A tryptophan on a helix, beside the edge of a β-sheet, was the most distinctive residue of the site on this target, a UspA domain-containing protein from Mycobacteriaceae. All structures and binding outcomes described here were predicted by computation, and none was measured.

Target sequence: MGTYVVLVNERPESRAALDWTLNTIAMQPRAEGVTLHVVLGPGTDIPGGPRYVSPALGVEVAERLRSTAIGHEICMETDDPAHKVITLAEEVDADLVVIGLQNRSATLKVFIGSHARDILVDAPCPVVTVKENPRT

Starting minibinder, 76 residues: MKTKKYEYEGVDLEVALLDPDAPPPGRRWVVEVTFNSPDGEVRILFPKSQREIDADTDLDAIIEFIVENYGEFLRR

Co-folded model of the target and the binder:
């Protein structure tokens, strides 16, 4: 029971991370003592490419959280979501940071996105990673 | 690296104690707990602490610490 930060974007693995968060952390006695901080970030990590957060994603997340009794804060970070997640976790003394990881094969030492790597290296608290179940 | 499988309240956990010096560079976590949930494969990565490092060769003590302090996250 406590304070959590979750990185949410349009990627399927990120949705799995939000689902896990809501099903596991946020289903404690409704919202009492739980605060969920959501950082909305871009779904692409293409270097030098356009970065934006889909308005539809923002609406969807806001509506889903509004239907809960959980205390929550939602913010958007289009420039450096990993840095925002890390600094926010420090500012609010987060108990966990939650992120999604792609369920694709590992590649060289850059097999995860740069944002996920930065969070895993620098987060001030335990990090939960969720890999989406394979589609059948 | 040392690993041990452990069942906690119906959830099959795999707990790994990582070599503090193993890659990636700058890594701060030393314990990984892996389990499956309906939402996917979940891994909790625990950062180094003086107490956990002082008991770093005893995987059973690490598991006890995890279930006592993080058991609420090790379930559906």
């Amino acid at each position: 029971m406590g304070t959590y930060v979750v990185l949410v974007n349009e990627r399927p693995e990120s949705r799995a991370a939000l689902d896990w968060t809501l099903n596991t952390i946020a289903m404690q006695p409704r919202a009492e003592g739980v605060t969920l901080h959501v950082v909305l970030g871009p779904g692409t990590d293409i270097p030098g490419g356009p970065r934006y957060v889909s308005p539809a994603l923002g609406v969807e997340v806001a509506e889903r959280l509004r239907s809960t009794a959980i205390g929550h804060e939602i913010c958007m970070e289009t420039d450096d979501p990993a840095h925002k997640v890390i600094t926010l976790a420090e500012e609010v003394d987060a108990d966990l940071v939650v992120i999604g990881l792609q369920n694709r094969s590992a590649t060289l030492k850059v097999f995860i996105g740069s944002h996920a790597r930065d969070i895993l290296v620098d987060a001030p608290c335990p990090v939960v990673t969720v890999k989406e179940n394979p589609r059948t | 690296m040392k690993t041990k499988k452990y069942e906690y309240e119906g959830v099959d956990l795999e707990v790994a104690l990582l070599d503090p010096d193993a890659p990636p560079p700058g890594r701060r976590w030393v314990v990984e707990v892996t389990f499956n949930s309906p939402d996917g494969e979940v891994r909790i990565l625990f950062p180094k602490s003086q107490r956990e490092i002082d008991a770093d060769t005893d995987l059973d003590a690490i598991i006890e610490f995890i279930v006592e302090n993080y058991g609420e996250f090790l379930r559906r």

The binder's fourth strand, including residues 41 to 47, paired with the target strand spanning Val127 to Lys131. Binder loops reached the target helices bearing Trp20 and Leu120, and the binder's helix lay against target Tyr4, Leu96 and Pro126. Every swap below was made in the binder's running best, and every contact partner named belongs to the target.

## Variant 1

The swaps Trp29→Tyr and Asp39→Glu both fell in loops. Trp29 had rested on Leu120, while Asp39 had touched Trp20, hydrogen-bonded to Asn23 and pressed against the like-charged Asp19. For this pair, predicted binding was higher, making it the running best. Tyr29 added a hydrogen bond to the Leu120 backbone and touched Val127, and Glu39 kept the old contacts without the close approach of charges. Either change could have helped.

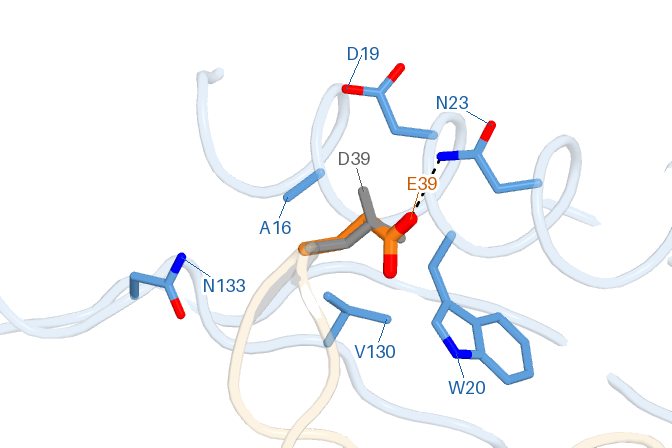
Asp39→Glu near target Asp19, Trp20 and Asn23, with the old side chain gray, the new one orange and target residues blue. Only one of the repeated predictions is pictured each time, with dashes for its possible hydrogen bonds; the text follows the consensus of the predictions, so the two can differ.

## Variant 2

Val42→Asp and Leu45→Val altered the pairing strand, where Val42 had leaned on Trp20 and Leu45 had bonded backbone to backbone with Val127. The modelled interface was far worse than that of the running best. No reliable placement emerged. Burying a carboxylate against tryptophan was plausibly costly, though neither swap was tested alone.

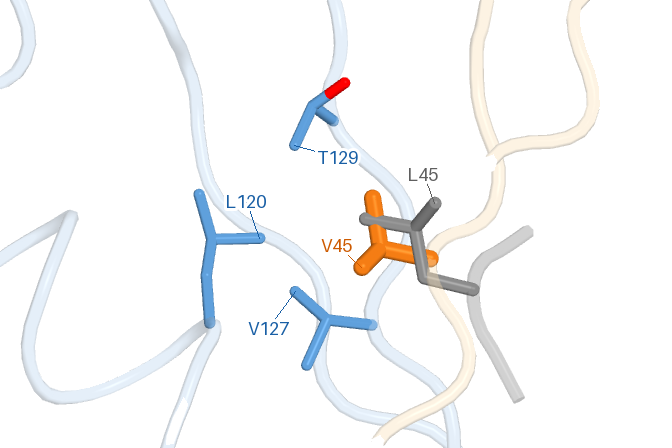
Leu45→Val beside target Leu120, Val127 and Thr129.

## Variant 3

Arg27→Glu replaced a loop residue without lasting contacts, and Pro38→Lys one whose backbone bonded to Asn133. Predicted binding improved, and this became the running best. Contacts at both positions were unchanged, but binder Pro25 settled onto Leu120 and Val121, and binder Arg75 shifted from Asn23 to Met27. Any benefit was therefore probably indirect.

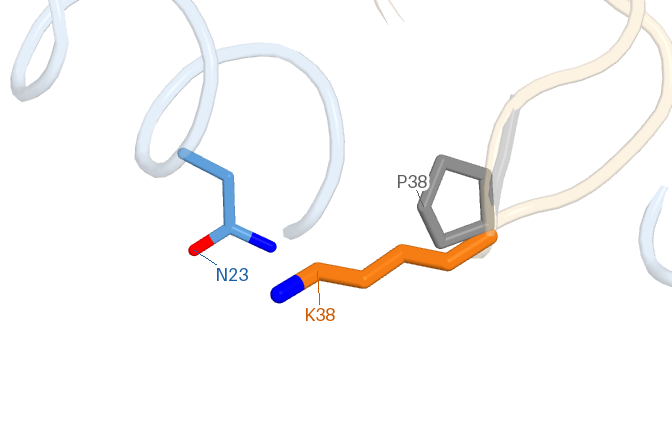
Pro38→Lys with target Asn23.

## Variant 4

Arg28→Lys accompanied Arg43→Ser. Loop residue Arg28 had touched Val121, bonded to the backbones of Val121 and Ala123, and formed a salt bridge with Asp122. Strand residue Arg43 had paired with Thr129, near the like-charged Lys131. Computed binding was steady, and the running best stood. The hydrogen bonds survived while the salt bridge and the repulsion both disappeared, so the effects may have been small or offsetting.

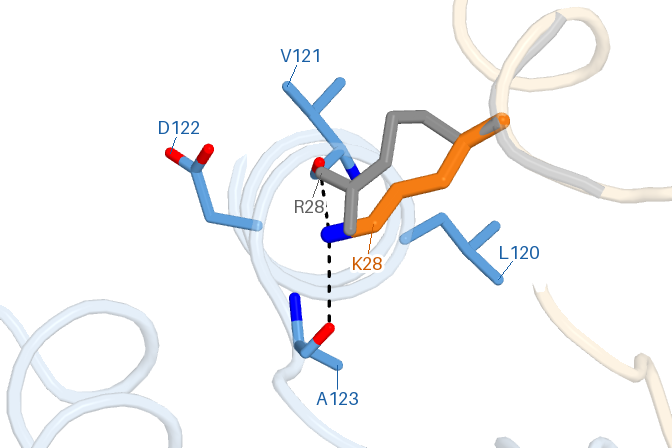
Arg28→Lys beside target Val121, Asp122 and Ala123.

## Variant 5

Arg28→Lys returned alongside Leu59→Met, at a helix position with no persistent target contact. The modelled interface was likely equal to that of the running best, which was retained. Met59 found no partner, and Lys28 lacked both the salt bridge and the Val121 hydrogen bond, suggesting that neither was essential.

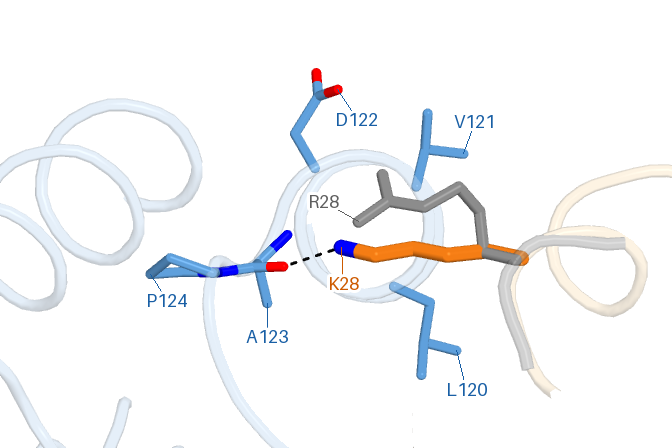
Arg28→Lys with target residues Leu120 to Pro124.

## Variant 6

Glu41→Val and Leu45→Glu changed strand residues paired with Lys131 and Val127, respectively. Predicted binding worsened. The pairing persisted, but Glu45 lay against Leu120, binder Pro25 lost its contacts, and binder Tyr29 lost its hydrogen bond. A charge beside the leucine may have unsettled that loop.

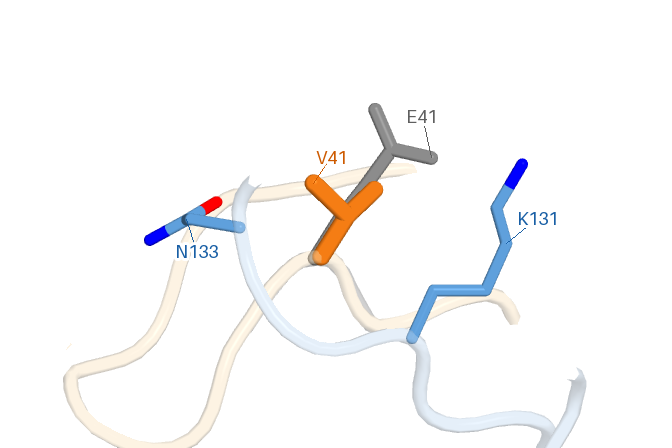
Glu41→Val near target Lys131 and Asn133.

## Variant 7

Tyr29→His replaced the loop residue holding Leu120, and Arg75→Trp a terminal loop residue that had bonded to Thr24 and touched Met27. Expected binding was lower. His29 made no lasting contact, Trp75 retained only Met27, and binder Pro25 disengaged. Lost hydrogen bonds and packing at either site could account for the decline.

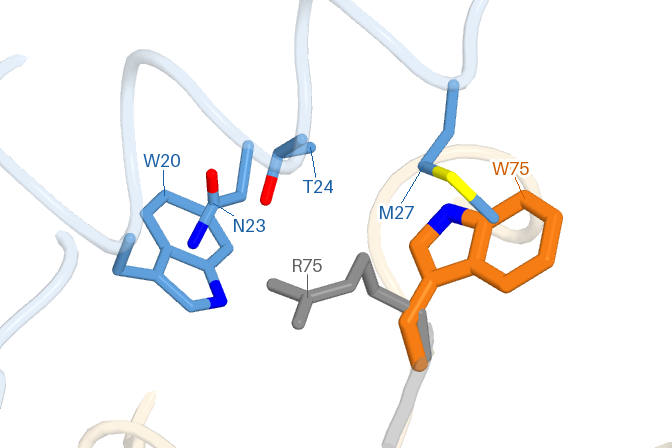
Arg75→Trp beside target Thr24 and Met27.

## Variant 8

Lys38→Arg was combined with Phe46→Tyr. Lys38 had bonded through its backbone to Asn133, and strand residue Phe46 had rested on Pro126. The modelled interface roughly matched the running best, which stayed in place. Both contacts remained, as might be expected when one charge and one aromatic ring are conserved.

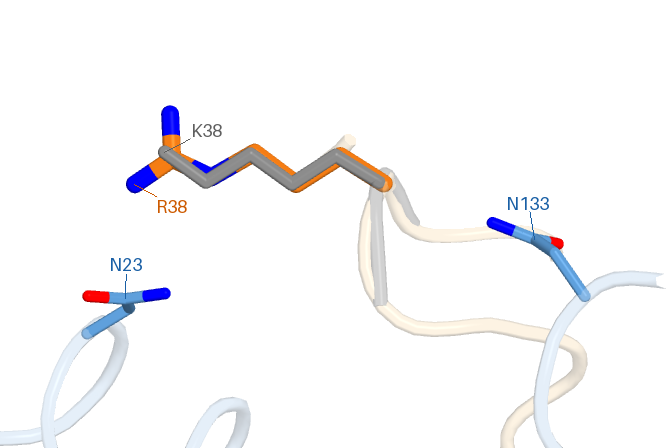
Lys38→Arg with target Asn23 and Asn133.

## Variant 9

Phe35→Tyr, in the third strand, and Val42→Phe enlarged residues that had grazed and packed against Trp20, respectively. Predicted binding worsened sharply. Tyr35 hydrogen-bonded to Trp20 and Phe42 also reached Val130, but binder Pro25 came away and binder Arg28 lost its Val121 hydrogen bond. Extra bulk at the tryptophan may have shifted the binder.

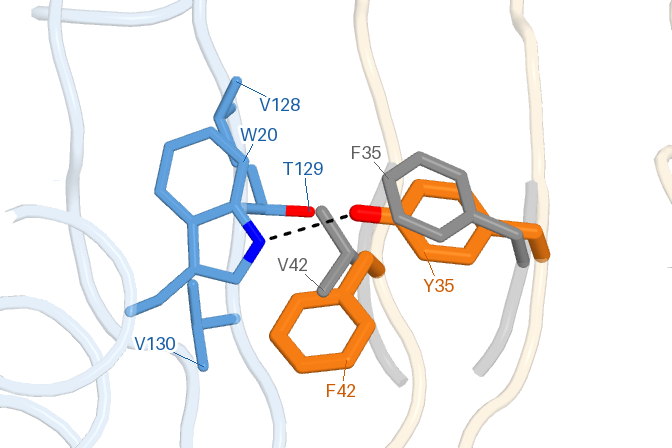
Val42→Phe and Phe35→Tyr near target Trp20, Val128 and Val130.

## Variant 10

Phe35→Gln replaced the ring skimming Trp20, and Leu45→Phe the residue paired with Val127. For these swaps, computed binding was much lower. Gln35 still skimmed Trp20 and Phe45 reached Leu120 and Thr129, while binder Pro25 and Lys38 lost their contacts. The new ring may have crowded Leu120, or glutamine may have weakened the binder's own packing.

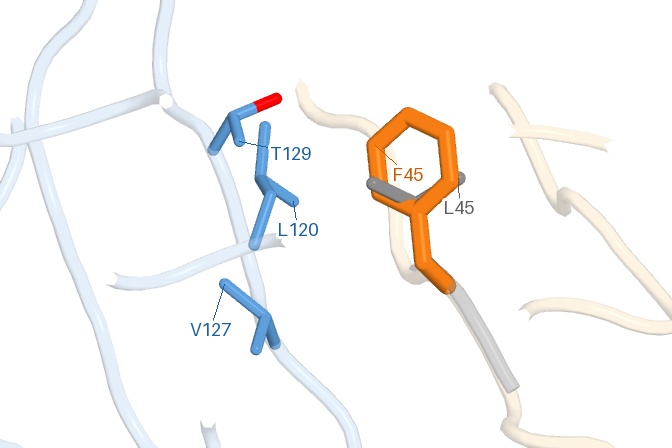
Leu45→Phe beside target Leu120, Val127 and Thr129.

## Variant 11

Glu72→Trp and Phe73→Lys lay in the binder's helix. Glu72 had bonded to Gln28, and Phe73 had nestled among Tyr4, Trp20, Thr24 and Leu96. The modelled interface was far poorer than that of the running best. Trp72 lay on Gln28 and Pro29 without the hydrogen bond, and Lys73 kept the old neighbours. A charge in that largely nonpolar pocket was a plausible cause.

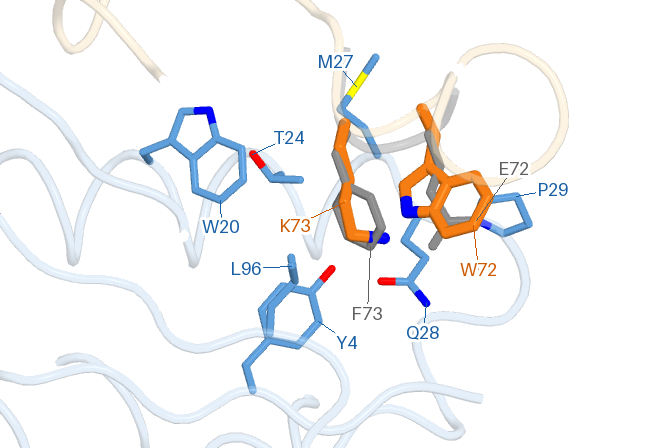
Phe73→Lys and Glu72→Trp among target Tyr4, Trp20, Gln28 and Leu96.

## Variant 12

Glu39→Ser and Glu72→Pro replaced the hydrogen-bond partners of Asn23 and Gln28. Predicted binding declined. Ser39 bonded to the Trp20 backbone instead, Pro72 merely touched Gln28, and binder Arg75 left Thr24. Serine may have been too short, or proline may have distorted the helix end.

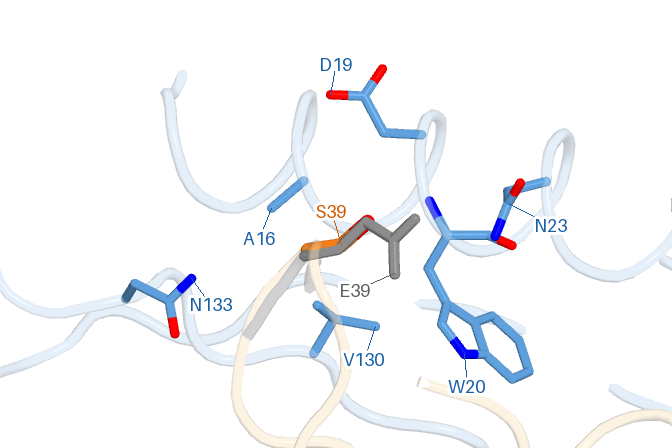
Glu39→Ser near target Asp19, Trp20 and Asn23.

## Variant 13

Glu39→Asp restored the original residue beside Asp19, Trp20 and Asn23, while Phe73→Thr shrank the ring in the Tyr4 and Leu96 pocket. Expected binding was steady, leaving the running best unchanged. Asp39 kept the Asn23 bond despite renewed repulsion from Asp19, and Thr73 touched only Trp20 and Thr24. New contacts from binder Tyr70 and Glu72 may have compensated.

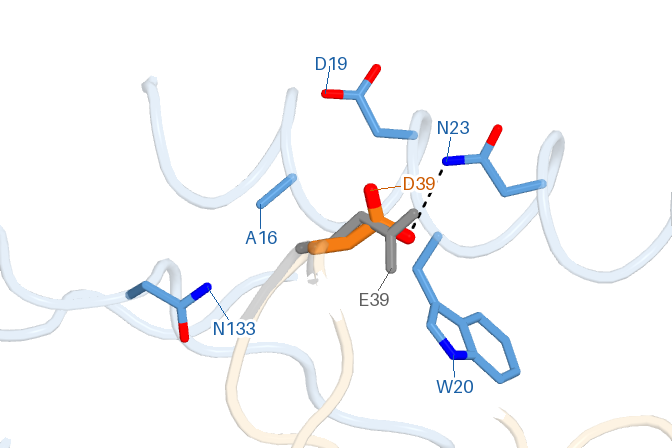
Glu39→Asp near target Asp19, Trp20 and Asn23.

## Variant 14

Lys38→Ile changed the residue bonded to Asn133, and Pro47→Ala the strand residue resting on Cys125 and Pro126. The modelled interface was likely worse than that of the running best. Ile38 preserved the backbone bond, whereas Ala47 lost both contacts, making the missing proline ring the more evident explanation.

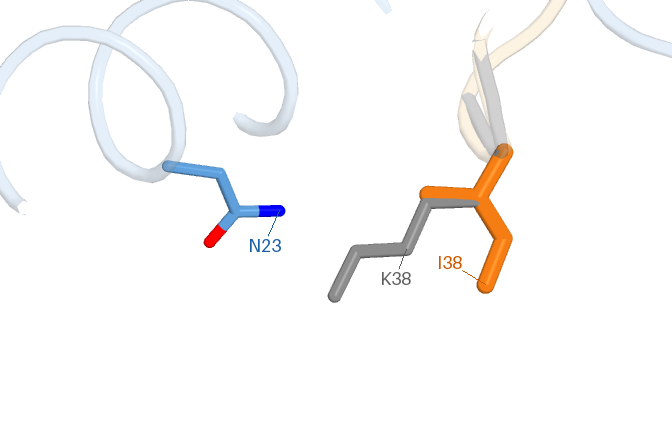
Lys38→Ile with target Asn23.

## Variant 15

Glu39→Gln neutralized the partner of Asn23, and Phe46→Met removed the ring on Pro126. Predicted binding fell. Both new residues kept their packing, but Gln39 made no bond to Asn23 and binder Pro25 detached. The carboxylate, the aromatic face or both may have mattered.

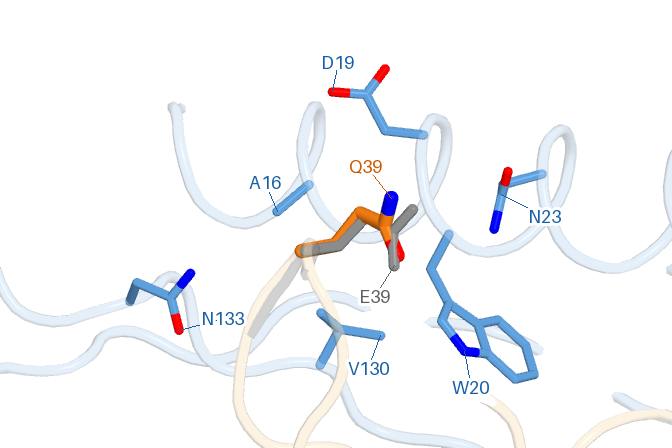
Glu39→Gln near target Asp19, Trp20 and Asn23.

## Variant 16

Phe35→Ile and the loop swap Gln50→Ile replaced residues that had only brushed Trp20 and Pro126, respectively. Computed binding was lower. Ile50 packed against Pro126, but Ile35 and binder Pro25 lost touch with the target. Phe35 may have supported the binder's shape, which these contacts could not establish.

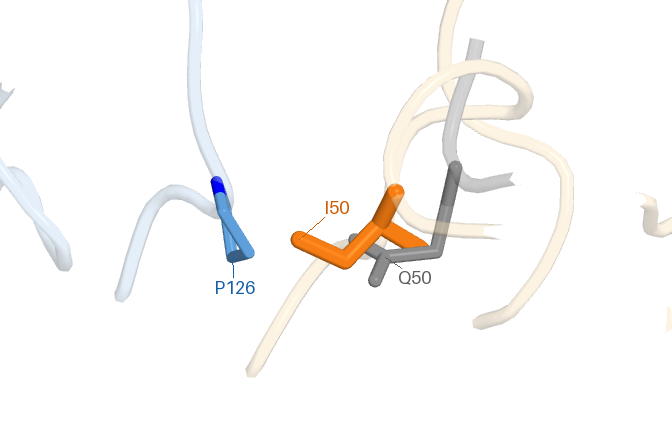
Gln50→Ile beside target Pro126.

## Variant 17

Tyr29→Phe removed a hydroxyl from the residue bonded to the Leu120 backbone, and Phe46→Tyr added one to the ring on Pro126. The modelled interface was likely poorer than that of the running best. Both rings still packed, but the hydrogen bond and binder Pro25's contacts vanished. Since Tyr46 had been tolerated in variant 8, the missing hydroxyl was the likelier cause.

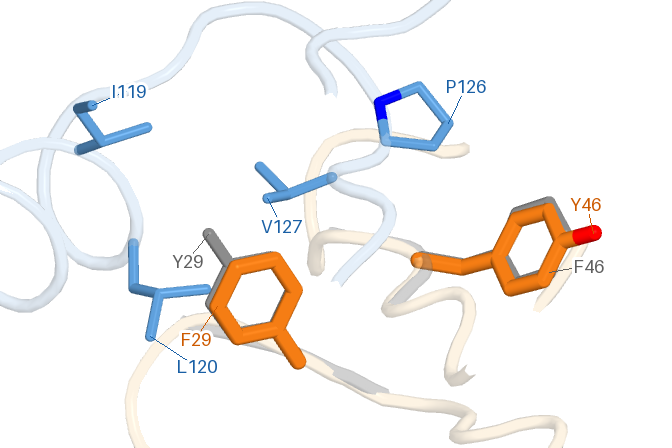
Tyr29→Phe and Phe46→Tyr near target Leu120, Pro126 and Val127.

## Variant 18

Glu41→Asp shortened the residue paired with Lys131, and Phe73→Ala removed the ring among Tyr4, Trp20, Thr24 and Leu96. Predicted binding held, and the running best was kept. Asp41 maintained the pairing, while Ala73 touched only Trp20. Binder Tyr70 reached Leu96 and Pro126, perhaps standing in for the lost ring.

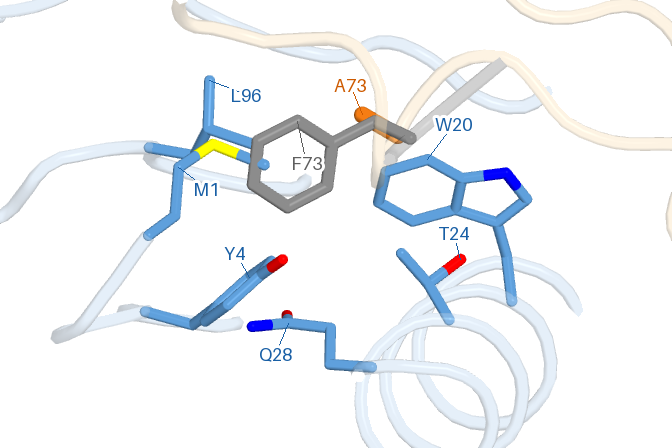
Phe73→Ala among target Tyr4, Trp20, Thr24 and Leu96.

## Variant 19

Glu39→Thr and Phe46→His replaced the partners of Asn23 and Pro126. Expected binding was far lower. The binder could not be placed with confidence, so no contacts explained the result. Losing the carboxylate and making the ring more polar were both possible causes.

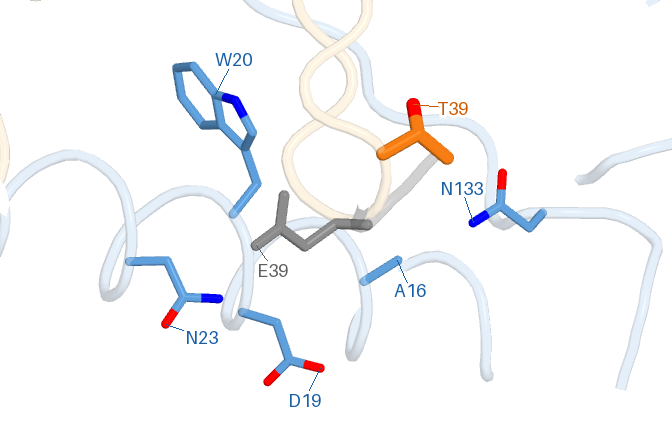
Glu39→Thr, laid onto the running best's pose, near target Asp19, Trp20 and Asn23.

## What the predictions favored

The best design overall was variant 3, carrying Arg27→Glu, Trp29→Tyr, Pro38→Lys and Asp39→Glu. Its interface was modelled with confidence, and its predicted binding exceeded that of the start.

Final sequence: MKTKKYEYEGVDLEVALLDPDAPPPGERYVVEVTFNSKEGEVRILFPKSQREIDADTDLDAIIEFIVENYGEFLRR

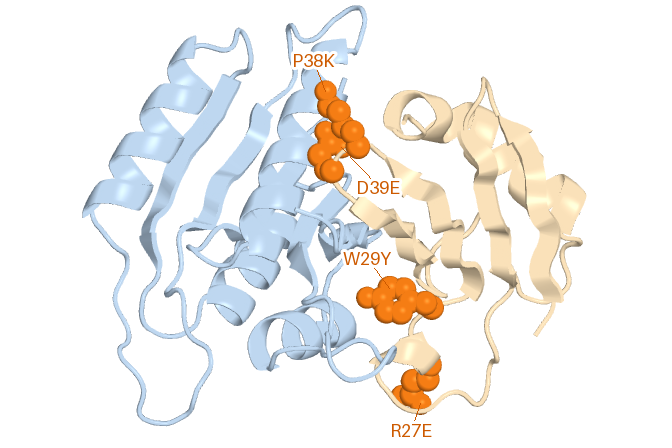
The final complex, with the target pale blue, the binder pale orange and side chains that differ from the start as orange spheres.

Because swaps came in pairs, preferences at single positions remained inferences. The predictions favored backbone pairing through binder residues 41, 43 and 45, with modest nonpolar side chains along that strand: Val42 on target Trp20, Ile44 on Val128, and leucine at 45. Near target Pro126 they favored phenylalanine or tyrosine at 46 and proline at 47.

On either side, they favored Tyr29 bonding to the target's Leu120 backbone and an acidic residue at 39 bonding to target Asn23. Binder Pro25's packing on Leu120 and Val121 was lost in many poorer variants. Arginine or lysine served at 28 and 38, and position 73 tolerated small uncharged residues.

The changes to avoid, on these predictions, were acidic or aromatic residues at 42 and 45, replacement of Phe35, lysine at 73, and tryptophan or proline at 72. Added contacts were no guide to improvement when those already holding the binder's loops were lost.